User: A phenylalanine on a helix of the target, an alpha/beta fold hydrolase, lies among several side chains of my 71-residue minibinder.

The target sequence is: MYYEVHGPAVRGRPPLLLIPGGGSTIGTNFSEIIPLLAGQRQVIAVEEEGHGRTQPTSRPLTAENSAGDVLAVLDQLNVESVDVLGFSAGGHTAMALALAHPARVRRLIAASTFAGRDAVPDAFWEGMAKATLDDMPDTYKVADRFINPEPGHLERLFELDRQRILNFAGWSDGELGTIAAATLVMSADRDVVTAAYAARMAGAIPGARLLIVPGGHGDYLGEQAASGGDLRTMHATVPFLLRFLDE

The starting binder is: MEVRRLFKFFRRTRNGNLFKGHQFKDGEWKNVVGFVDDDMEIKSELLVPMDVEIDFDELEEYFDEHPELRE

How do they meet?

Expert: That residue is the target's Phe146, and binder residues Arg5, Phe7, Phe19, Val32 and Ile42 gather around it. The binder's first strand also runs past the target's Arg53, Gln224 and Asp138. All structures and outcomes here are computed predictions, plausible but untested by experiment.

User: Does the binder bind better with Leu6 to Phe?

Expert: Yes, it is predicted to bind better. Both side chains rest against the target's Arg53 from the first strand, but a flat aromatic ring may suit arginine's positively charged group better. This design becomes the parent sequence, on which the next replacement is made.

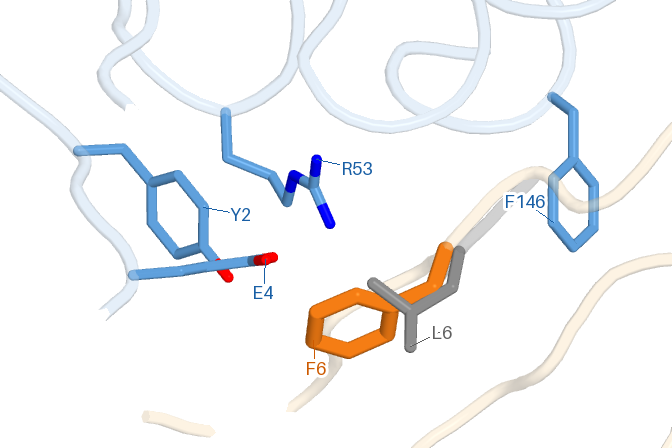
Leu6 to Phe, with the old side chain gray, the new one orange, and target residues Tyr2, Glu4, Arg53 and Phe146 blue. The close-ups each come from a single predicted structure, whose polar contacts are dashed; the discussion ignores those that don't recur across predictions.

User: Is Thr13 to Tyr expected to enhance or reduce affinity?

Expert: It is expected to reduce it. Thr13, on the first strand, has no lasting contact with the target, and the tyrosine design cannot be placed reliably, so contacts do not explain the loss. Thr13 stays.

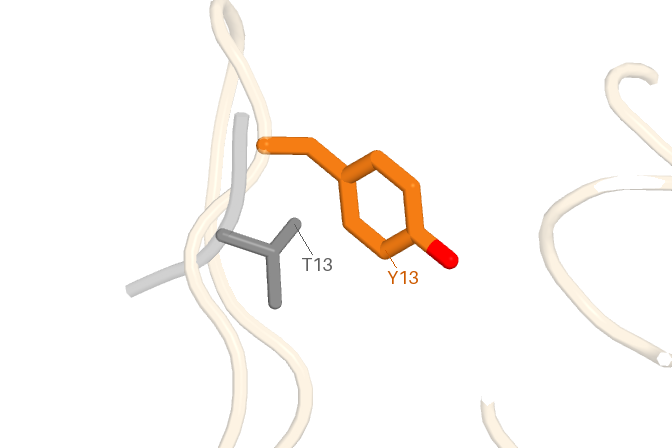
Thr13 to Tyr, with no target residue near enough to draw.

User: Does Arg4 to Trp tend to improve or spoil binding?

Expert: It tends to spoil predicted binding badly. Arg4 only grazes the target's Tyr2, yet with tryptophan the binder's position becomes uncertain. The bulky ring may fit poorly at this end of the strand, and Arg4 is kept.

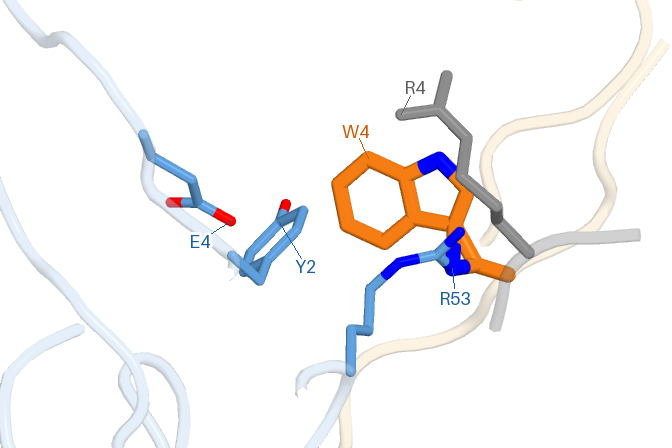
Arg4 to Trp, beside target residues Tyr2, Glu4 and Arg53.

User: Is binding better with Arg5 to Glu and Phe7 to Trp together?

Expert: No, it is predicted to be far worse. In the parent sequence, Arg5 lies against the target's Phe146 and hydrogen-bonds to its backbone. Phe7 fills a largely nonpolar pocket formed by the target's Thr28, Thr139, Val142, Ala143, Phe146 and Ile147. The new design has no dependable placement, and either replacement could be responsible. Both are dropped.

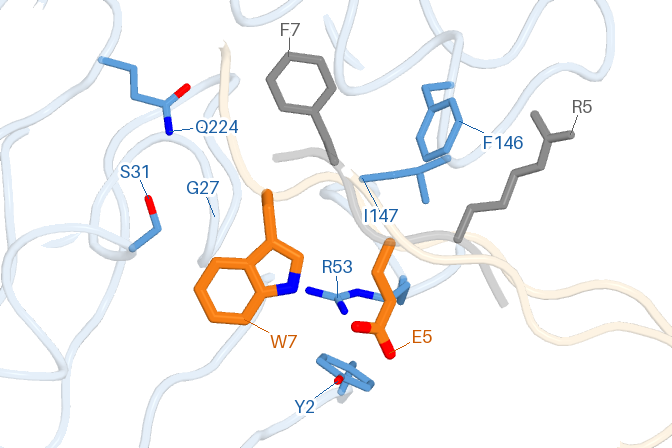
Arg5 to Glu and Phe7 to Trp, with target residues including Arg53, Phe146, Ile147 and Gln224.

User: Should Phe7 to Leu raise or lower affinity?

Expert: It is expected to lower it, and the binder's position is left unclear. Leucine is still hydrophobic, but probably cannot fill the pocket as the flat ring does. Phe7 stays.

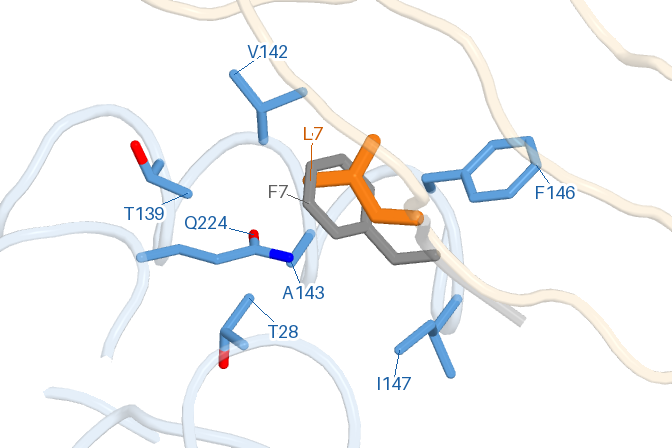
Phe7 to Leu, among target residues including Thr28, Val142, Ala143 and Phe146.

User: Does Lys8 to Thr help or harm binding?

Expert: It greatly harms modelled binding. Lys8 hydrogen-bonds to the target's Gln224 through its backbone, which threonine could also do, so that contact does not explain why no clear binding arrangement emerges. Lys8 remains.

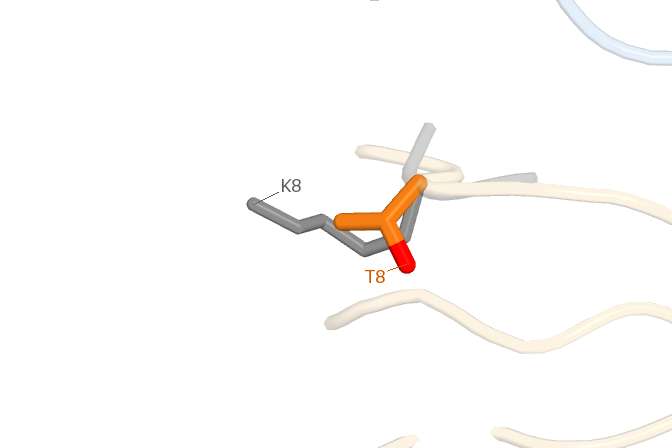
Lys8 to Thr, laid onto the parent's pose, with no target residue close enough to draw.

User: Does the binder do better with Phe9 to Arg?

Expert: No, its predicted binding is far worse. Phe9 only brushes the target's Gln224, and the arginine design has no trustworthy placement. Added positive charge may be unwelcome here, and the replacement is discarded.

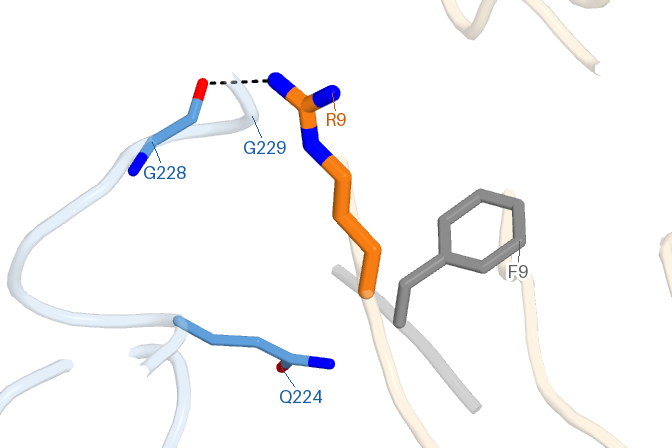
Phe9 to Arg, near target residues Gln224, Gly228 and Gly229.

User: Is Phe19 to Val likely to enhance or reduce affinity?

Expert: It is expected to reduce it sharply. From the second strand, Phe19 covers the target's Val142 and Phe146. With valine the complex is poorly defined, perhaps because the shorter side chain cannot reach that hydrophobic surface. Phe19 stays.

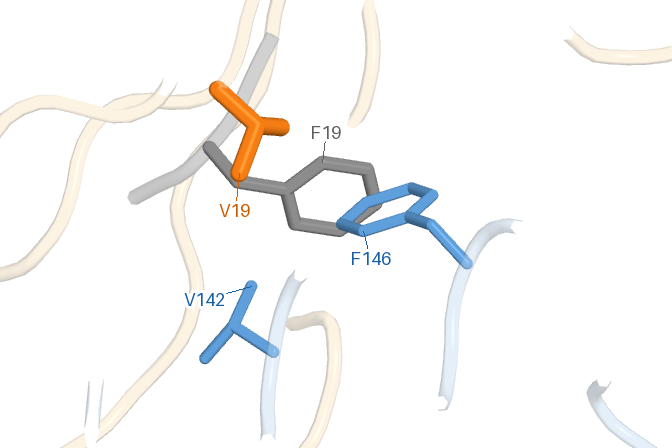
Phe19 to Val, facing target residues Val142 and Phe146.

User: Does Phe9 to Asp tend to improve or spoil binding?

Expert: It tends to improve predicted binding. The light touch on the target's Gln224 goes, and aspartate finds no steady partner. Elsewhere, binder Asn17 meets target Val142 and binder Met40 meets target Leu154, while some packing on the target's Asp138 and Thr139 is lost. Given the arginine result, this position may prefer negative charge, though no direct contact shows why. Asp9 joins the parent sequence.

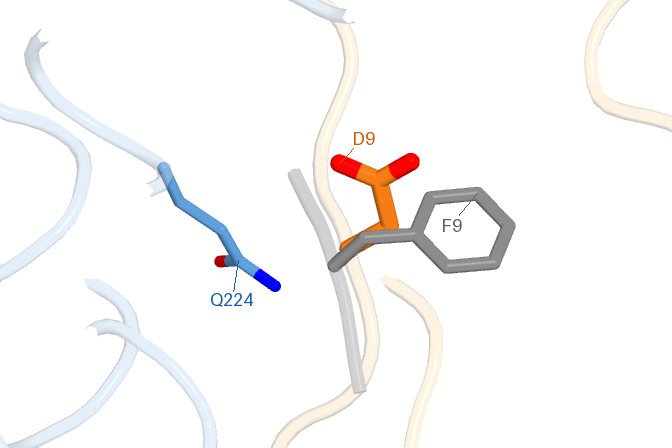
Phe9 to Asp, near the target's Gln224.

User: Is binding stronger with Phe6 to Tyr and Arg12 to Glu?

Expert: No, it is computed to be weaker. Tyr6 still lies on the target's Arg53 and adds a hydrogen bond to the target's Tyr2. However, where Arg12 skims the target's Asp138, Glu12 brings two negative charges together. Repulsion may outweigh the new bond, but the two effects are not separated. Neither replacement is kept.

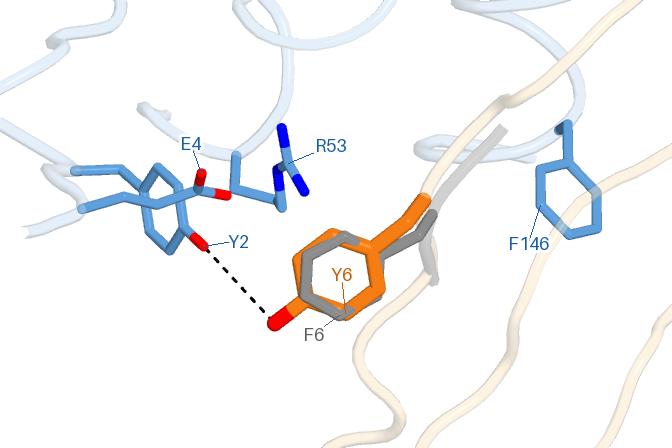
Phe6 to Tyr, with target residues Tyr2, Glu4, Arg53 and Phe146.

User: Are His22 to Val and Val36 to Ala together expected to enhance or reduce affinity?

Expert: They are expected to enhance it. Position 22, on the second strand, just reaches the target's Phe146 either way, while Ala36, on the third, keeps little of valine's contact with the target's Val142. Elsewhere, binder Glu41 gains a salt bridge to target Arg145 and some packing shifts. This design alone cannot credit either replacement, and both carry forward.

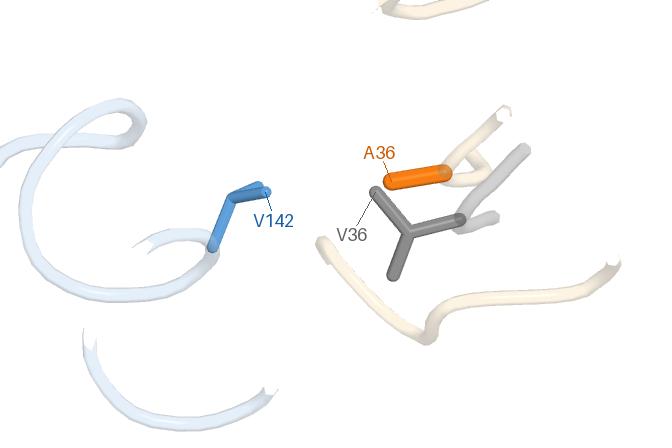
Val36 to Ala, beside the target's Val142.

User: On this parent sequence, does Thr13 to Tyr improve or spoil binding?

Expert: It spoils predicted binding severely. Thr13 again has no stable partner on the target, and the tyrosine design has no settled position. Threonine favors strands, so it may be supporting the binder's own fold. It stays.

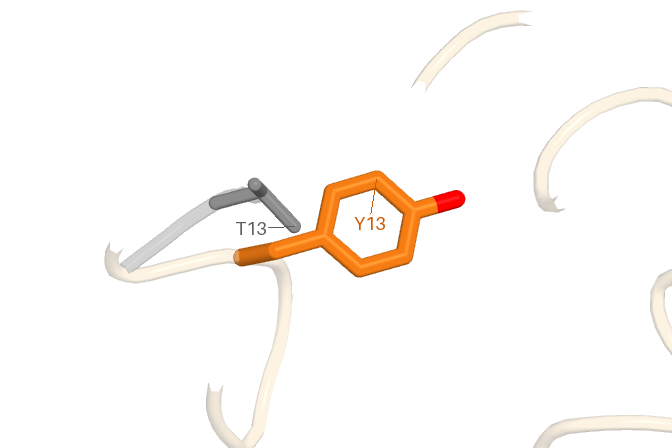
Thr13 to Tyr, overlaid on the parent's pose, with no target residue within drawing range.

User: Does the binder bind better with Phe10 to His and Arg70 to Tyr?

Expert: Yes, better, according to the prediction. His10 gives up phenylalanine's contact with the target's Val142, but still lies against the target's Asp138 and Thr139, now hydrogen-bonding to the latter. Hydrogen bonds also appear from binder Asn17 to target Asp138, and from the binder's Arg5 backbone to target Arg53. Loop position 70 has no steady contact before or after. A polar ring plausibly suits this polar edge of the site, though its effect is not isolated. Both replacements are kept.

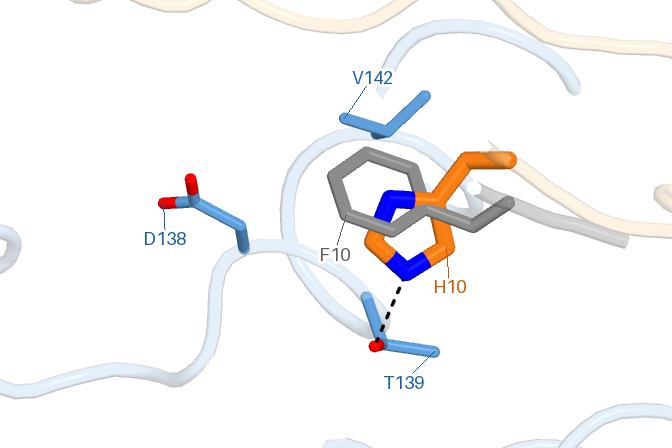
Phe10 to His, against target residues Asp138, Thr139 and Val142.

User: Should Phe7 to Gly with Glu41 to Val raise or lower affinity?

Expert: The pair is expected to lower it greatly, leaving the binder without a reliable position. Glycine removes the ring from the pocket, whereas Glu41, in a loop, has no persistent contact in this parent sequence. An empty pocket is the likelier cause, though valine may contribute. Both are dropped.

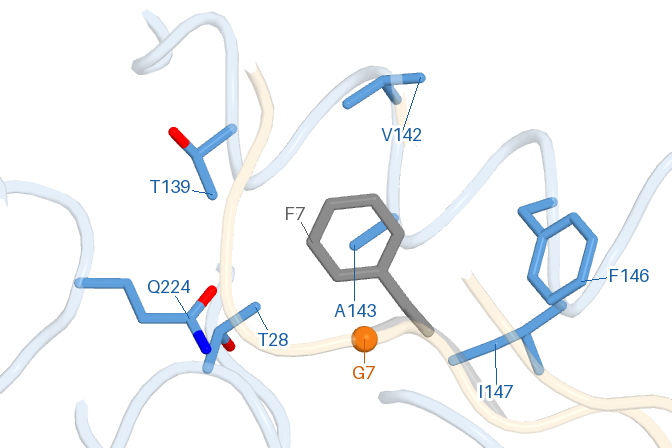
Phe7 to Gly, among target residues including Thr28, Val142, Ala143 and Phe146.

User: Does Phe7 to Trp alone help or harm binding?

Expert: It harms modelled binding greatly. Tryptophan occupies the same pocket and hydrogen-bonds to the target's Gln224, but loses the target's Ile147. The binder's Arg4 and Arg5 also lose contacts with target Arg53, and its His10 comes off target Asp138. The larger ring may push the first strand out of place, so Phe7 stays.

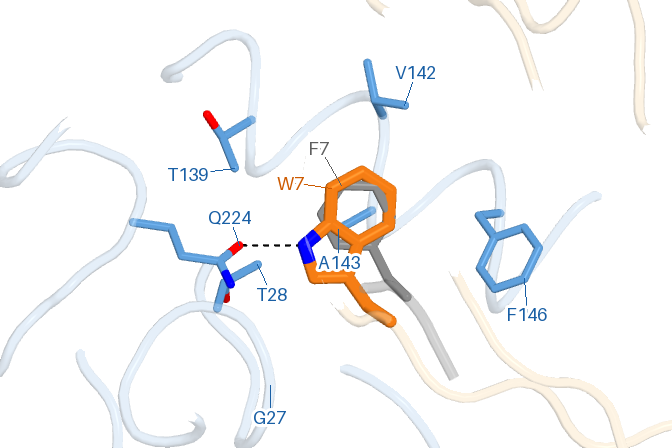
Phe7 to Trp, with target residues including Thr28, Val142, Phe146 and Gln224.

User: Is binding better with Ala36 to Val?

Expert: Yes, it is predicted to be better. Alanine no longer holds contact with the target, and valine's extra methyl groups restore packing on the target's Val142. This suggests that the earlier paired gain owes more to His22 to Val, although the surrounding sequence differs. Val36 returns to the parent sequence.

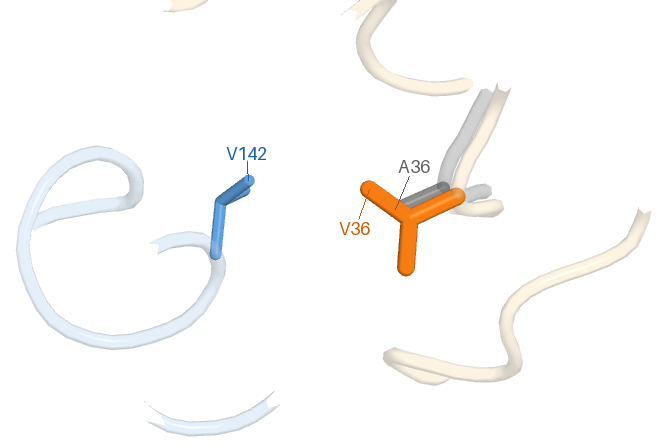
Ala36 to Val, next to the target's Val142.

User: Is Phe7 to Leu expected to enhance or reduce affinity in this setting?

Expert: It is expected to reduce it sharply. Leucine still touches the target's Val142, Ala143 and Phe146 but misses its Thr28. The backbone hydrogen bonds from binder Arg5 and Lys8 disappear, as does binder Phe19's contact with target Val142. Phe7 seems to position the strand as well as fill the pocket, and it is retained.

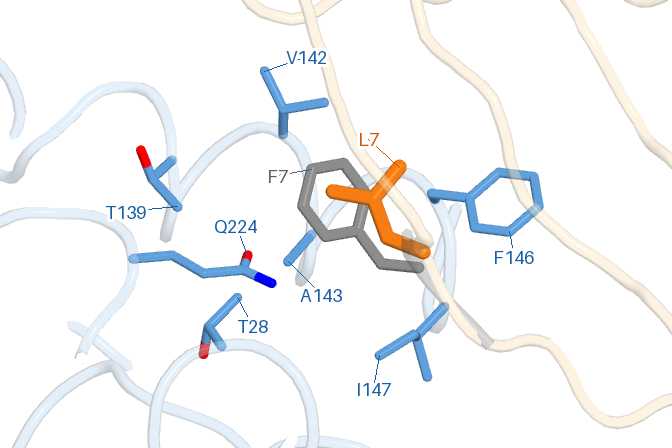
Phe7 to Leu, with target residues including Thr28, Val142, Phe146 and Gln224.

User: Does Phe6 to Met tend to improve or spoil binding?

Expert: It tends to spoil predicted binding. The ring rests on the target's Arg53, whereas methionine only grazes that residue and the target's Phe146. Binder Arg5 picks up target Ile147 but loses its backbone bond to Arg53. As with leucine, a nonaromatic side chain appears a poorer partner for arginine. Phe6 stays.

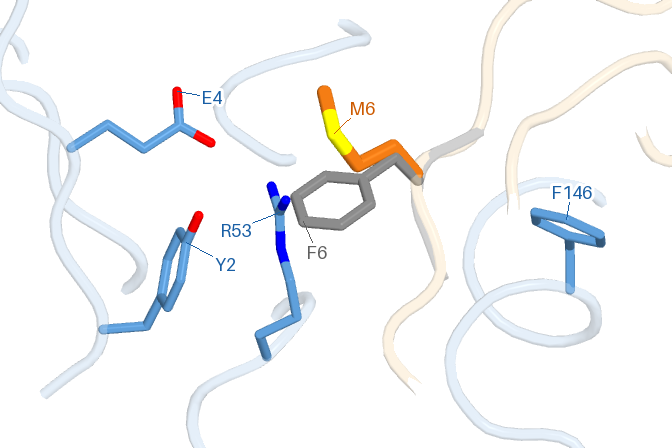
Phe6 to Met, near target residues Tyr2, Glu4, Arg53 and Phe146.

User: Which design is best overall?

Expert: It is the one with Val36 restored, carrying Leu6 to Phe, Phe9 to Asp, Phe10 to His, His22 to Val and Arg70 to Tyr. It is predicted to bind far better than the starting binder, and its interface is modelled with confidence.

Its sequence is: MEVRRFFKDHRRTRNGNLFKGVQFKDGEWKNVVGFVDDDMEIKSELLVPMDVEIDFDELEEYFDEHPELYE

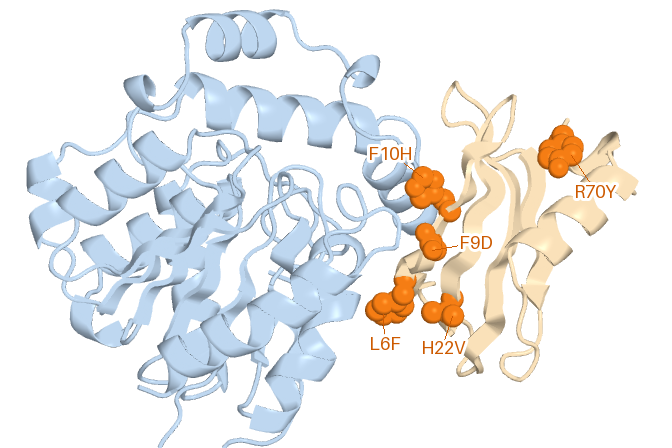
The final complex, with the target pale blue, the binder pale orange, and side chains that differ from the start as orange spheres.

User: What does this target want from a binder?

Expert: The predictions favor hydrophobic cover over the target's Val142 and Phe146, supplied by phenylalanine at binder positions 7 and 19 and valine at 36. Position 7 is selective, with both smaller leucine and larger tryptophan faring worse.

Along the first strand, they favor phenylalanine at 6 against the target's Arg53, and backbone hydrogen bonds from 5 and 8 to the target's Arg53 and Gln224. Near the target's Asp138 and Thr139 they lean toward histidine at 10 and arginine over glutamate at 12, though that evidence comes from paired replacements.

They disfavor shrinking the binder's Phe19, and placing tryptophan at 4, threonine at 8, arginine at 9 or tyrosine at 13. Aspartate is preferred at 9, so even side chains with little target contact need care.